The target is a bacterial guanine deaminase.

Target sequence: MNTEDLQKKYMRLAIHDAEQNCKTGNGGPFGACIVKQGEVIAVAHNTVLQADATCHAEVNAIRQASQVLNTYDLSGCMIYSTTEPCPMCFSAIHWANIAQIISGTCIADVQKMGFHELPITNQTLKELGNSPIQLTPNFLREECLLLLQHWQNSEQGHAY

Starting binder sequence: DRAERLREQFVRRARQLLEADADDEEELEEFDEEFEEEYGDIEVTAEEAEAMWADEEAEKEILDLIVAVQNADPKVRRYFLKIQRTFLFVPEAQ

The two are predicted to dock like this:
């Protein structure tokens, strides 16, 4: 597999985990996958409705990756997020030393669905904070949009 | 073909690990020793790893297993990294 084909598999893992979670009611339609040196370290989904307001997919993935790697330092990792991380998650990613965010949909997409987003983009946070994180938006955007649409059309699809 | 056999071996070992008792460290160590004995010298090419995901049913089965392992105890998840490294995420040769 070339690099792009592997990246699609990583994002599809995040999508698949989020789709499975949509059936449980534990949180919204958001998934994340952390990769280091081509290996999947963690796949996680939003558990806000099960746990608390901080349990976004990206924060959960960081916690899981830190446990697996036995360190808080996720240098050399990349994170695939089905939706652009909110400001909280971007900050967590920055403090974890994750090198790159690859995202599918953006904050504006989910804000239109009624989620109470804090609508500050990753680009704005990166610029203002002088963060070294590389941003790759719109990766598998159409598949990530389908994840949002499937959730919105489901019995669990109530924005919060 | 070889890709199909590799996928079956991945699935078998992933399910075995998911059934393991995370608190039984001897069981996990035995899993690791058996895995290294059987697969320690196996060579999976990037093309073979790609072929394992070739159709939608194969892809879904692999994705289901990876997601299921993420809900497992951290000790189980660490052993699963070996399975992933051996069978799934093999980069193209330089």
């Amino acid at each position: 597999m070339n690099t792009e084909d592997l990246q699609k598999k990583y994002m599809r893992l995040a999508i698949h985990d989020a789709e499975q979670n949509c059936k449980t009611g534990n949180g919204g339609p958001f998934g994340a996958c952390i990769v280091k040196q081509g290996e999947v370290i963690a796949v996680a989904h939003n558990t806000v409705l099960q746990a608390d307001a901080t349990c976004h997919a990206e924060v959960n993935a960081i916690r899981q990756a830190s446990q697996v790697l036995n360190t808080y330092d996720l240098s050399g990792c990349m994170i695939y997020s089905t939706t652009e991380p909110c400001p909280m998650c971007f900050s967590a990613i920055h403090w974890a030393n994750i090198a790159q965010i690859i995202s599918g949909t953006c904050i504006a997409d989910v804000q239109k669905m009624g989620f109470h987003e804090l609508p500050i983009t990753n680009q704005t946070l990166k610029e203002l904070g002088n963060s070294p994180i590389q941003l790759t938006p719109n990766f598998l955007r159409e598949e990530c949009l389908l994840l949002l649409q499937h959730w919105q059309n489901s019995e669990q699809g109530h924005a919060y | 073909d070889r890709a199909e056999r590799l996928r079956e071996q991945f699935v078998r070992r992933a399910r075995q690990l998911l059934e393991a008792d995370a608190d039984d460290e001897e069981e996990l160590e035995e899993f690791d020793e058996e895995f290294e004995e059987e697969y320690g010298d196996i060579e999976v090419t990037a093309e073979e790893a790609e072929a394992m995901w070739a159709d939608e049913e194969a892809e879904k089965e692999i994705l289901d297993l990876i997601v299921a392992v993420q809900n497992a105890d951290p000790k189980v998840r660490r052993y699963f990294l070996k399975i992933q490294r051996t069978f799934l995420f093999v980069p193209e040769a330089q």

All structures and binding outcomes described here come from computation, and none has been measured.

The first variant changes the binder's I to E at position 42 and Q to F at position 70, and the modelled interface improves greatly. Position 42 lies in a loop and makes no lasting contact with the target as either residue. In helix 4, Q70 rests against the target's A42 and V43 and hydrogen-bonds to the V43 backbone. F70 gives up that bond but covers the strand from V40 to V43, and its backbone bonds to the target's Q64. An aromatic ring suits this hydrophobic strand and is the likelier source of the gain, though neither change is tested alone. Both are carried forward.

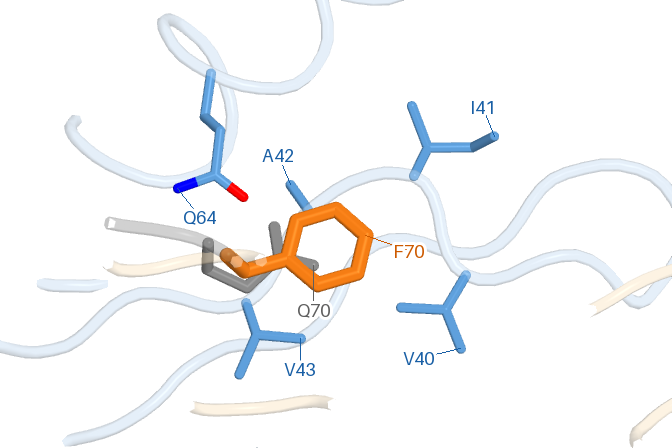
Q to F at position 70, with the old side chain in gray, the new one in orange and the target's V40, I41, A42, V43 and Q64 in blue. Each close-up shows one of several predicted models, with close polar atoms joined by dashes; the text follows the consensus of the predictions, so the two can differ.

With F to K at position 70, predicted affinity decreases sharply. The lysine forms a salt bridge with the target's D17 and a hydrogen bond with H45, but of the strand that the ring covers it keeps only V43. The binder's N71 also loses its bond to D17. The new polar contacts apparently cannot pay for the lost hydrophobic cover, and F70 stays.

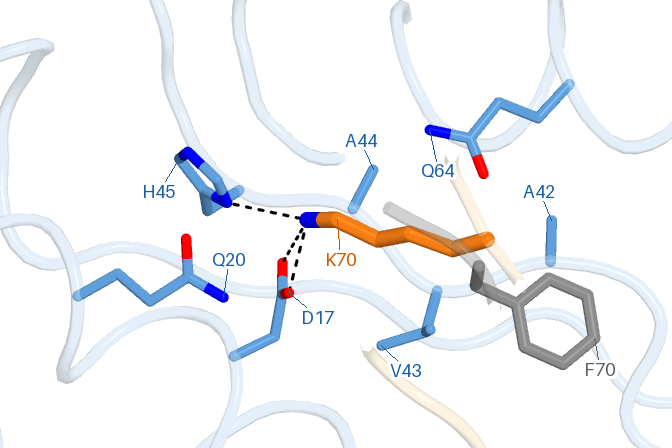
F to K at position 70, shown with the target's D17, V43, H45 and nearby residues.

A variant with E to D at position 50, L to H at position 63 and R to D at position 85 is expected to be a much weaker binder than the best design so far. In helix 3, D50 still touches the target's M1 but loses the bond to its backbone. In helix 4, H63 meets the target's L13 and H16 as leucine does, with a more polar ring. In helix 5, D85 replaces a salt bridge to the target's E39 with a pairing of like charges. The binder's E59 also loses its bridge to R12. Repulsion is a plausible cause, but the changes cannot be separated, and all are dropped.

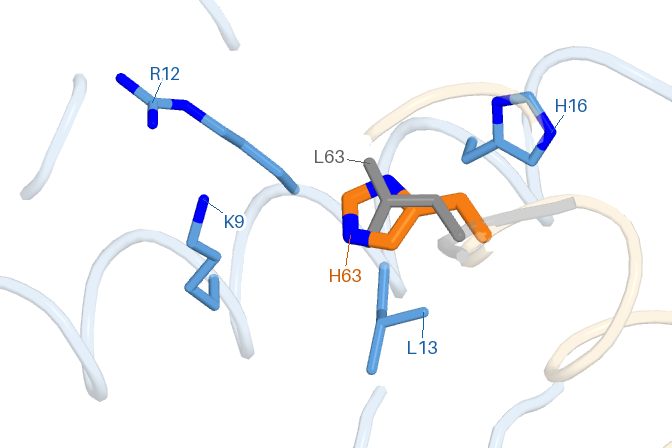
L to H at position 63, beside the target's K9, R12, L13 and H16.

Changing N to L at position 71 and Q to F at position 84 is predicted to be strongly deleterious. In the best design so far, N71 in helix 4 hydrogen-bonds to the target's D17, and Q84 in helix 5 bonds to the backbone of V40. Neither new side chain can make such a bond, which may explain the loss. The variant cannot be placed reliably on the target, so its contacts are unknown, and it is set aside.

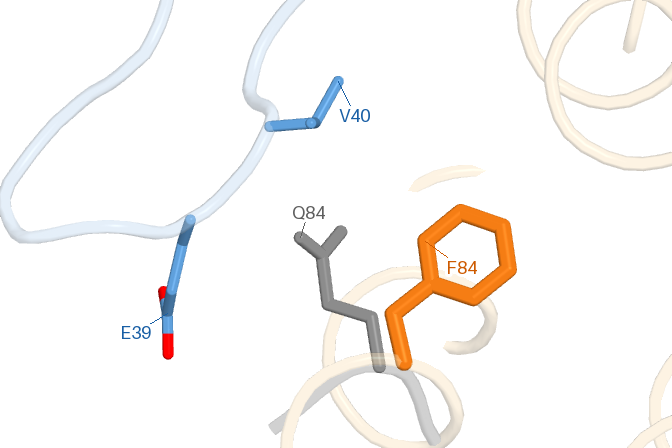
Q to F at position 84 near the target's E39 and V40, with the variant laid onto the earlier design's pose.

The predicted effect of E to L at position 50, Q to N at position 84 and R to M at position 85 is negative. L50 touches the target's M1 and L6 but has no bond to the M1 backbone. The shorter N84 only grazes E39 and V40, and M85 lies against E39 without a salt bridge. The binder shifts, and its loop residue F89 leaves the target's L6 and Y10. The lost polar links may have helped hold it in place. None of these changes is kept.

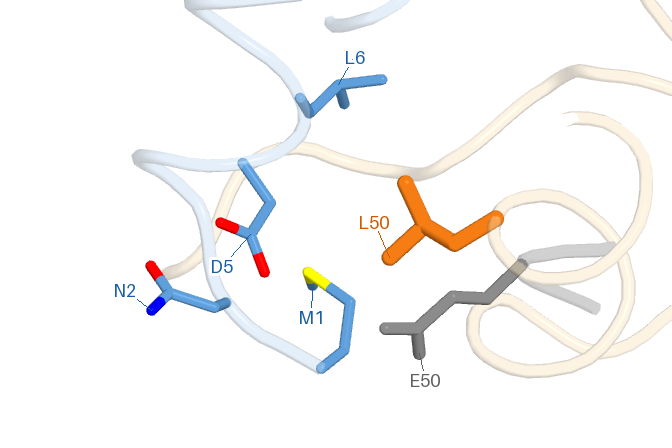
E to L at position 50, with the target's M1, N2, D5 and L6.

Next come K to L at position 60, V to T at position 67 and E to A at position 92, and predicted affinity increases. In helix 4, T67 keeps valine's contacts with the target's H16 and D17 and adds a hydrogen bond to Q20. Threonine is close to valine in shape, and its hydroxyl suits these polar neighbours. L60 brushes H16, where lysine makes no stable contact, and A92 in a loop gives up a faint contact with M1. The credit cannot be divided, and all three enter the best design so far.

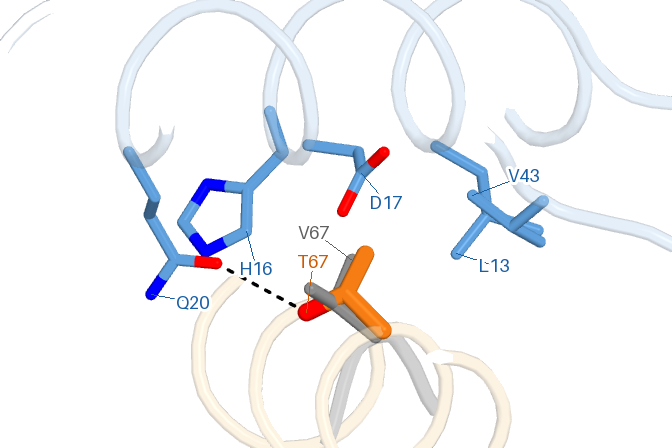
V to T at position 67, among the target's L13, H16, D17, Q20 and V43.

When R changes to Y at position 85, the modelled interface deteriorates. Tyrosine lies against the target's E39 but cannot form arginine's salt bridge with it. As this is the only change, it suggests that E39 is better served by an opposite charge than by contact alone. R85 remains.

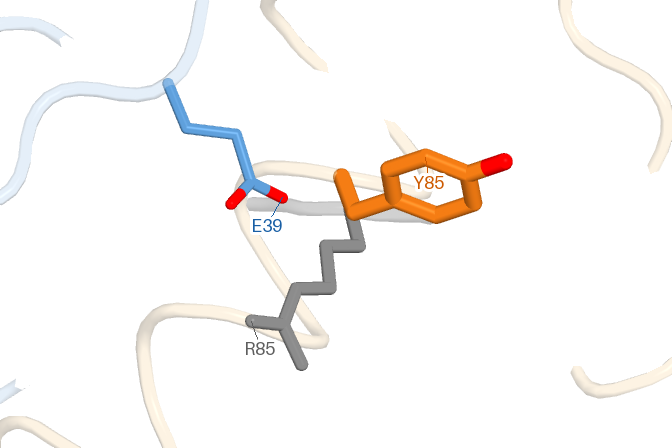
R to Y at position 85, next to the target's E39.

Combining E to Q at position 59, L to N at position 63 and F to W at position 70 is predicted to be highly deleterious. In helix 4, E59 forms salt bridges with the target's K9 and R12, and the neutral Q59 loses both. N63 keeps L13 and H16 but no longer touches R12. W70 covers the same strand as phenylalanine and also reaches the target's V68. The losses at positions 59 and 63 could be responsible, so tryptophan itself cannot be judged. The variant is discarded.

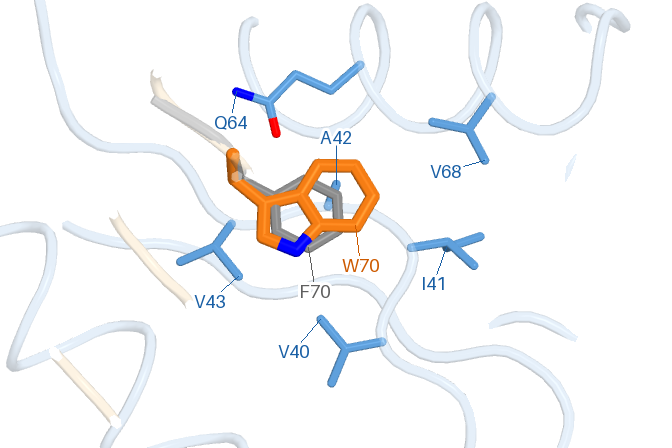
F to W at position 70, with the target's V40 to V43, Q64 and V68.

On its own, E to V at position 59 gives what is expected to be a far weaker binder. Valine is short and uncharged, and the salt bridges to the target's K9 and R12 disappear. Nearby, the binder's W53 loses a backbone hydrogen bond with K9, and L63 loses contact with R12. The glutamate seems both to pair with these basic residues and to position them for its neighbours, and it is retained.

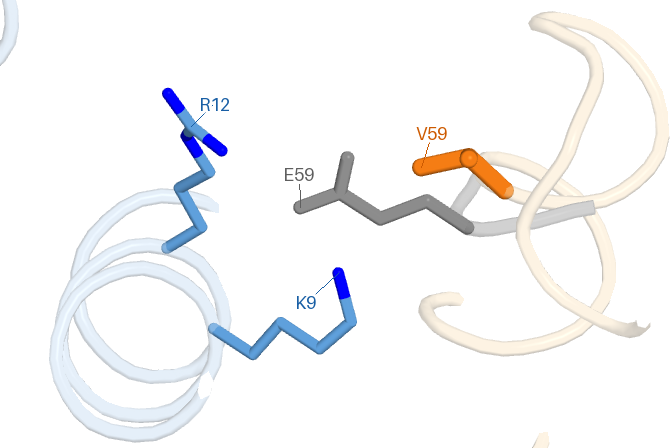
E to V at position 59, shown with the target's K9 and R12.

Predicted affinity decreases steeply with E to A at position 59, L to Q at position 60 and N to Y at position 71. Q60 gains a hydrogen bond to the target's H16. Y71 keeps a bond to D17 and extends to A44 and H45, bonding to the latter as well. A59, however, loses the salt bridges, and W53 and L63 lose the same contacts as with valine. That loss probably outweighs whatever the new bonds offer, and none of the changes is adopted.

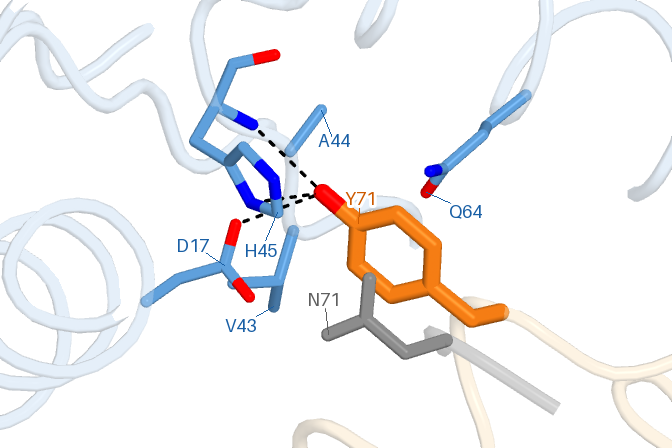
N to Y at position 71, with the target's D17, V43, A44, H45 and Q64.

For R to A at position 77, Q to K at position 84 and F to Y at position 89, the predicted effect is strongly negative. Before the changes, R77 in helix 5 lies along the target's Q64 and V68, Q84 bonds to the V40 backbone, and F89 sits by Q37 and G38. Alanine removes most of a long side chain, lysine replaces an amide with a charge, and tyrosine adds a hydroxyl. No dependable binding arrangement emerges, so contacts cannot show which matters most. All three are left behind.

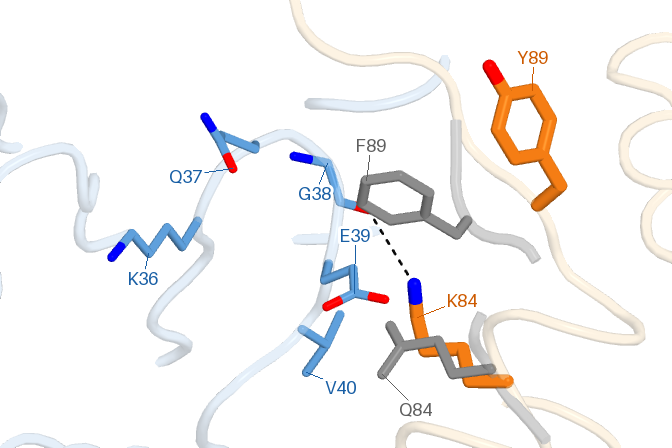
Q to K at position 84 and F to Y at position 89, near the target's K36 to V40.

The change of V to K at position 76 is predicted to be beneficial. Neither residue makes a persistent contact with the target from this site in helix 5, and the binder's Q84 even loses its close fit against E39 and V40, while keeping its hydrogen bond. The contacts do not explain the gain. Lysine generally favors helices and solvent more than valine does, so the effect may lie within the binder. K76 joins the best design so far.

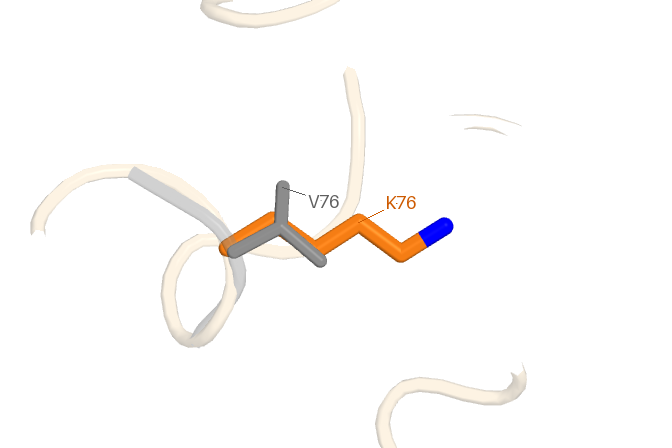
V to K at position 76, with no target residue close enough to be drawn.

With R to M at position 85 as the only change, the modelled interface deteriorates markedly. Methionine is long and flexible enough to touch the target's E39, but the salt bridge is gone. The binder's L81 also loses V68, and F89 loses E39. As with tyrosine, the missing charge is the likely cause, and R85 is kept.

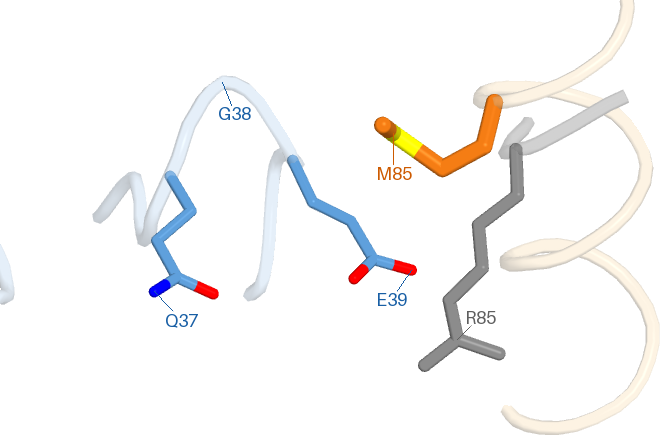
R to M at position 85, beside the target's Q37, G38 and E39.

Taken alone, E to Q at position 59 is predicted to be deleterious. Glutamine has nearly the shape of glutamate, yet it loses both salt bridges and only skims the target's R12. W53 again loses its bond to K9, and L63 its contact with R12. This points to the charge as what counts here, and E59 stays.

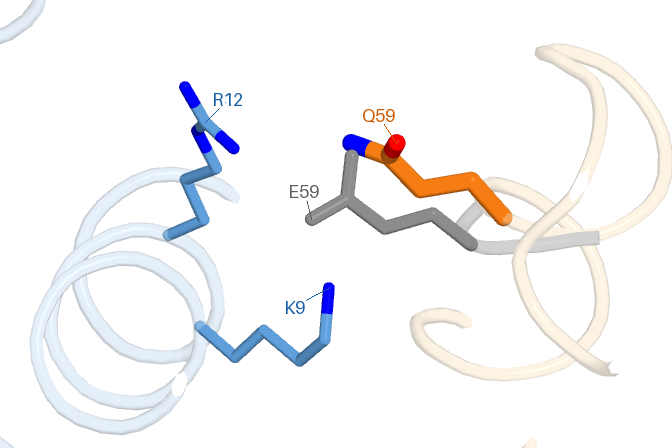
E to Q at position 59, with the target's K9 and R12.

After Q to M at position 84, predicted affinity decreases substantially. Methionine cannot replace the amide's hydrogen bond to the target's V40 backbone and makes only marginal contact there. The binder's R77 also loses its bond to the target's Q67, and L81 loses E39. This strand backbone appears to need a polar partner of the right reach, so Q84 is preserved.

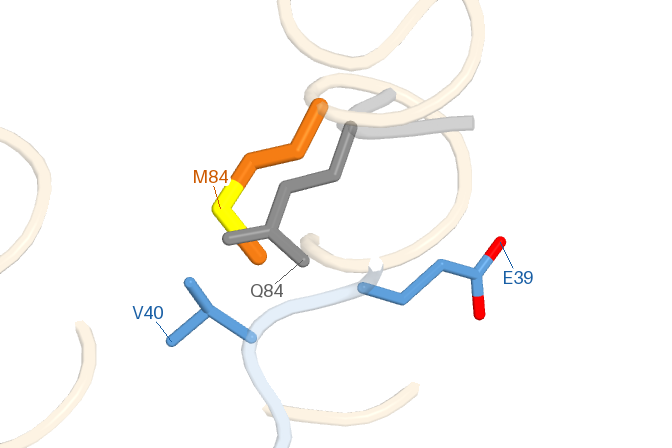
Q to M at position 84, next to the target's E39 and V40.

A variant carrying E to D at position 59, I to F at position 66 and T to I at position 67 is expected to be a considerably weaker binder. D59 keeps the charge and the bridge to the target's K9 but, being shorter, misses R12. In helix 4, F66 adds V40 to isoleucine's contact with L13, while I67 touches H16 and D17 as threonine does. The binder's L63 loses R12, and F89 leaves L6 and Y10. Shorter reach or added bulk could each contribute, and the changes are not kept.

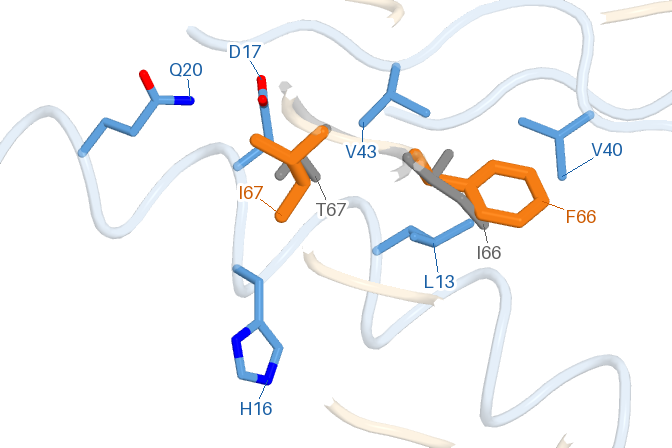
T to I at position 67 and I to F at position 66, with the target's L13, H16, D17, Q20, V40 and V43.

The best design overall is the one that gained K76. It carries E42, L60, T67, F70, K76 and A92, and is predicted to bind far more strongly than the starting design, with a confidently modelled interface.

Final binder sequence: DRAERLREQFVRRARQLLEADADDEEELEEFDEEFEEEYGDEEVTAEEAEAMWADEEAELEILDLITAVFNADPKKRRYFLKIQRTFLFVPAAQ

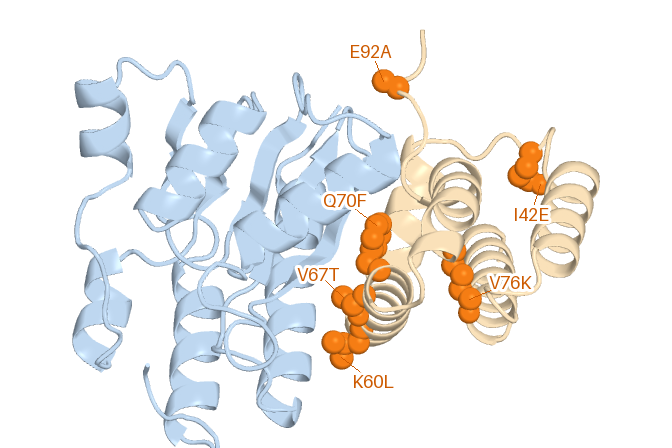
The whole final complex, with the target in pale blue, the binder in pale orange and the side chains that differ from the start as orange spheres.

The predictions favor a binder that covers the target's hydrophobic strand and meets the polar groups around it. Single changes give the clearest support for four binder positions. Position 70 favors phenylalanine over lysine, lying across the target's V40 to V43. Position 59 favors glutamate, which has the charge and length to bridge both K9 and R12. Position 84 favors glutamine, bonded to the V40 backbone, and position 85 favors arginine, paired with E39.

The remaining contacts are less directly tested. The binder's W53, L63 and I66 provide nonpolar surface along the target's K9, R12, L13 and H16, while the polar D64, T67 and N71 meet H16, D17 and Q20. The binder's R77 and L81 cover the target's V68, and F89 lies against L6, Y10, E39 and V40. Lysine is favored over valine at position 76, away from the target.

The predictions argue against removing the charge at position 59 or 85, giving up the hydrogen bond at position 84, or trading the ring at position 70 for a charged side chain. Variants that add contacts elsewhere while giving up one of these are still predicted to bind more weakly.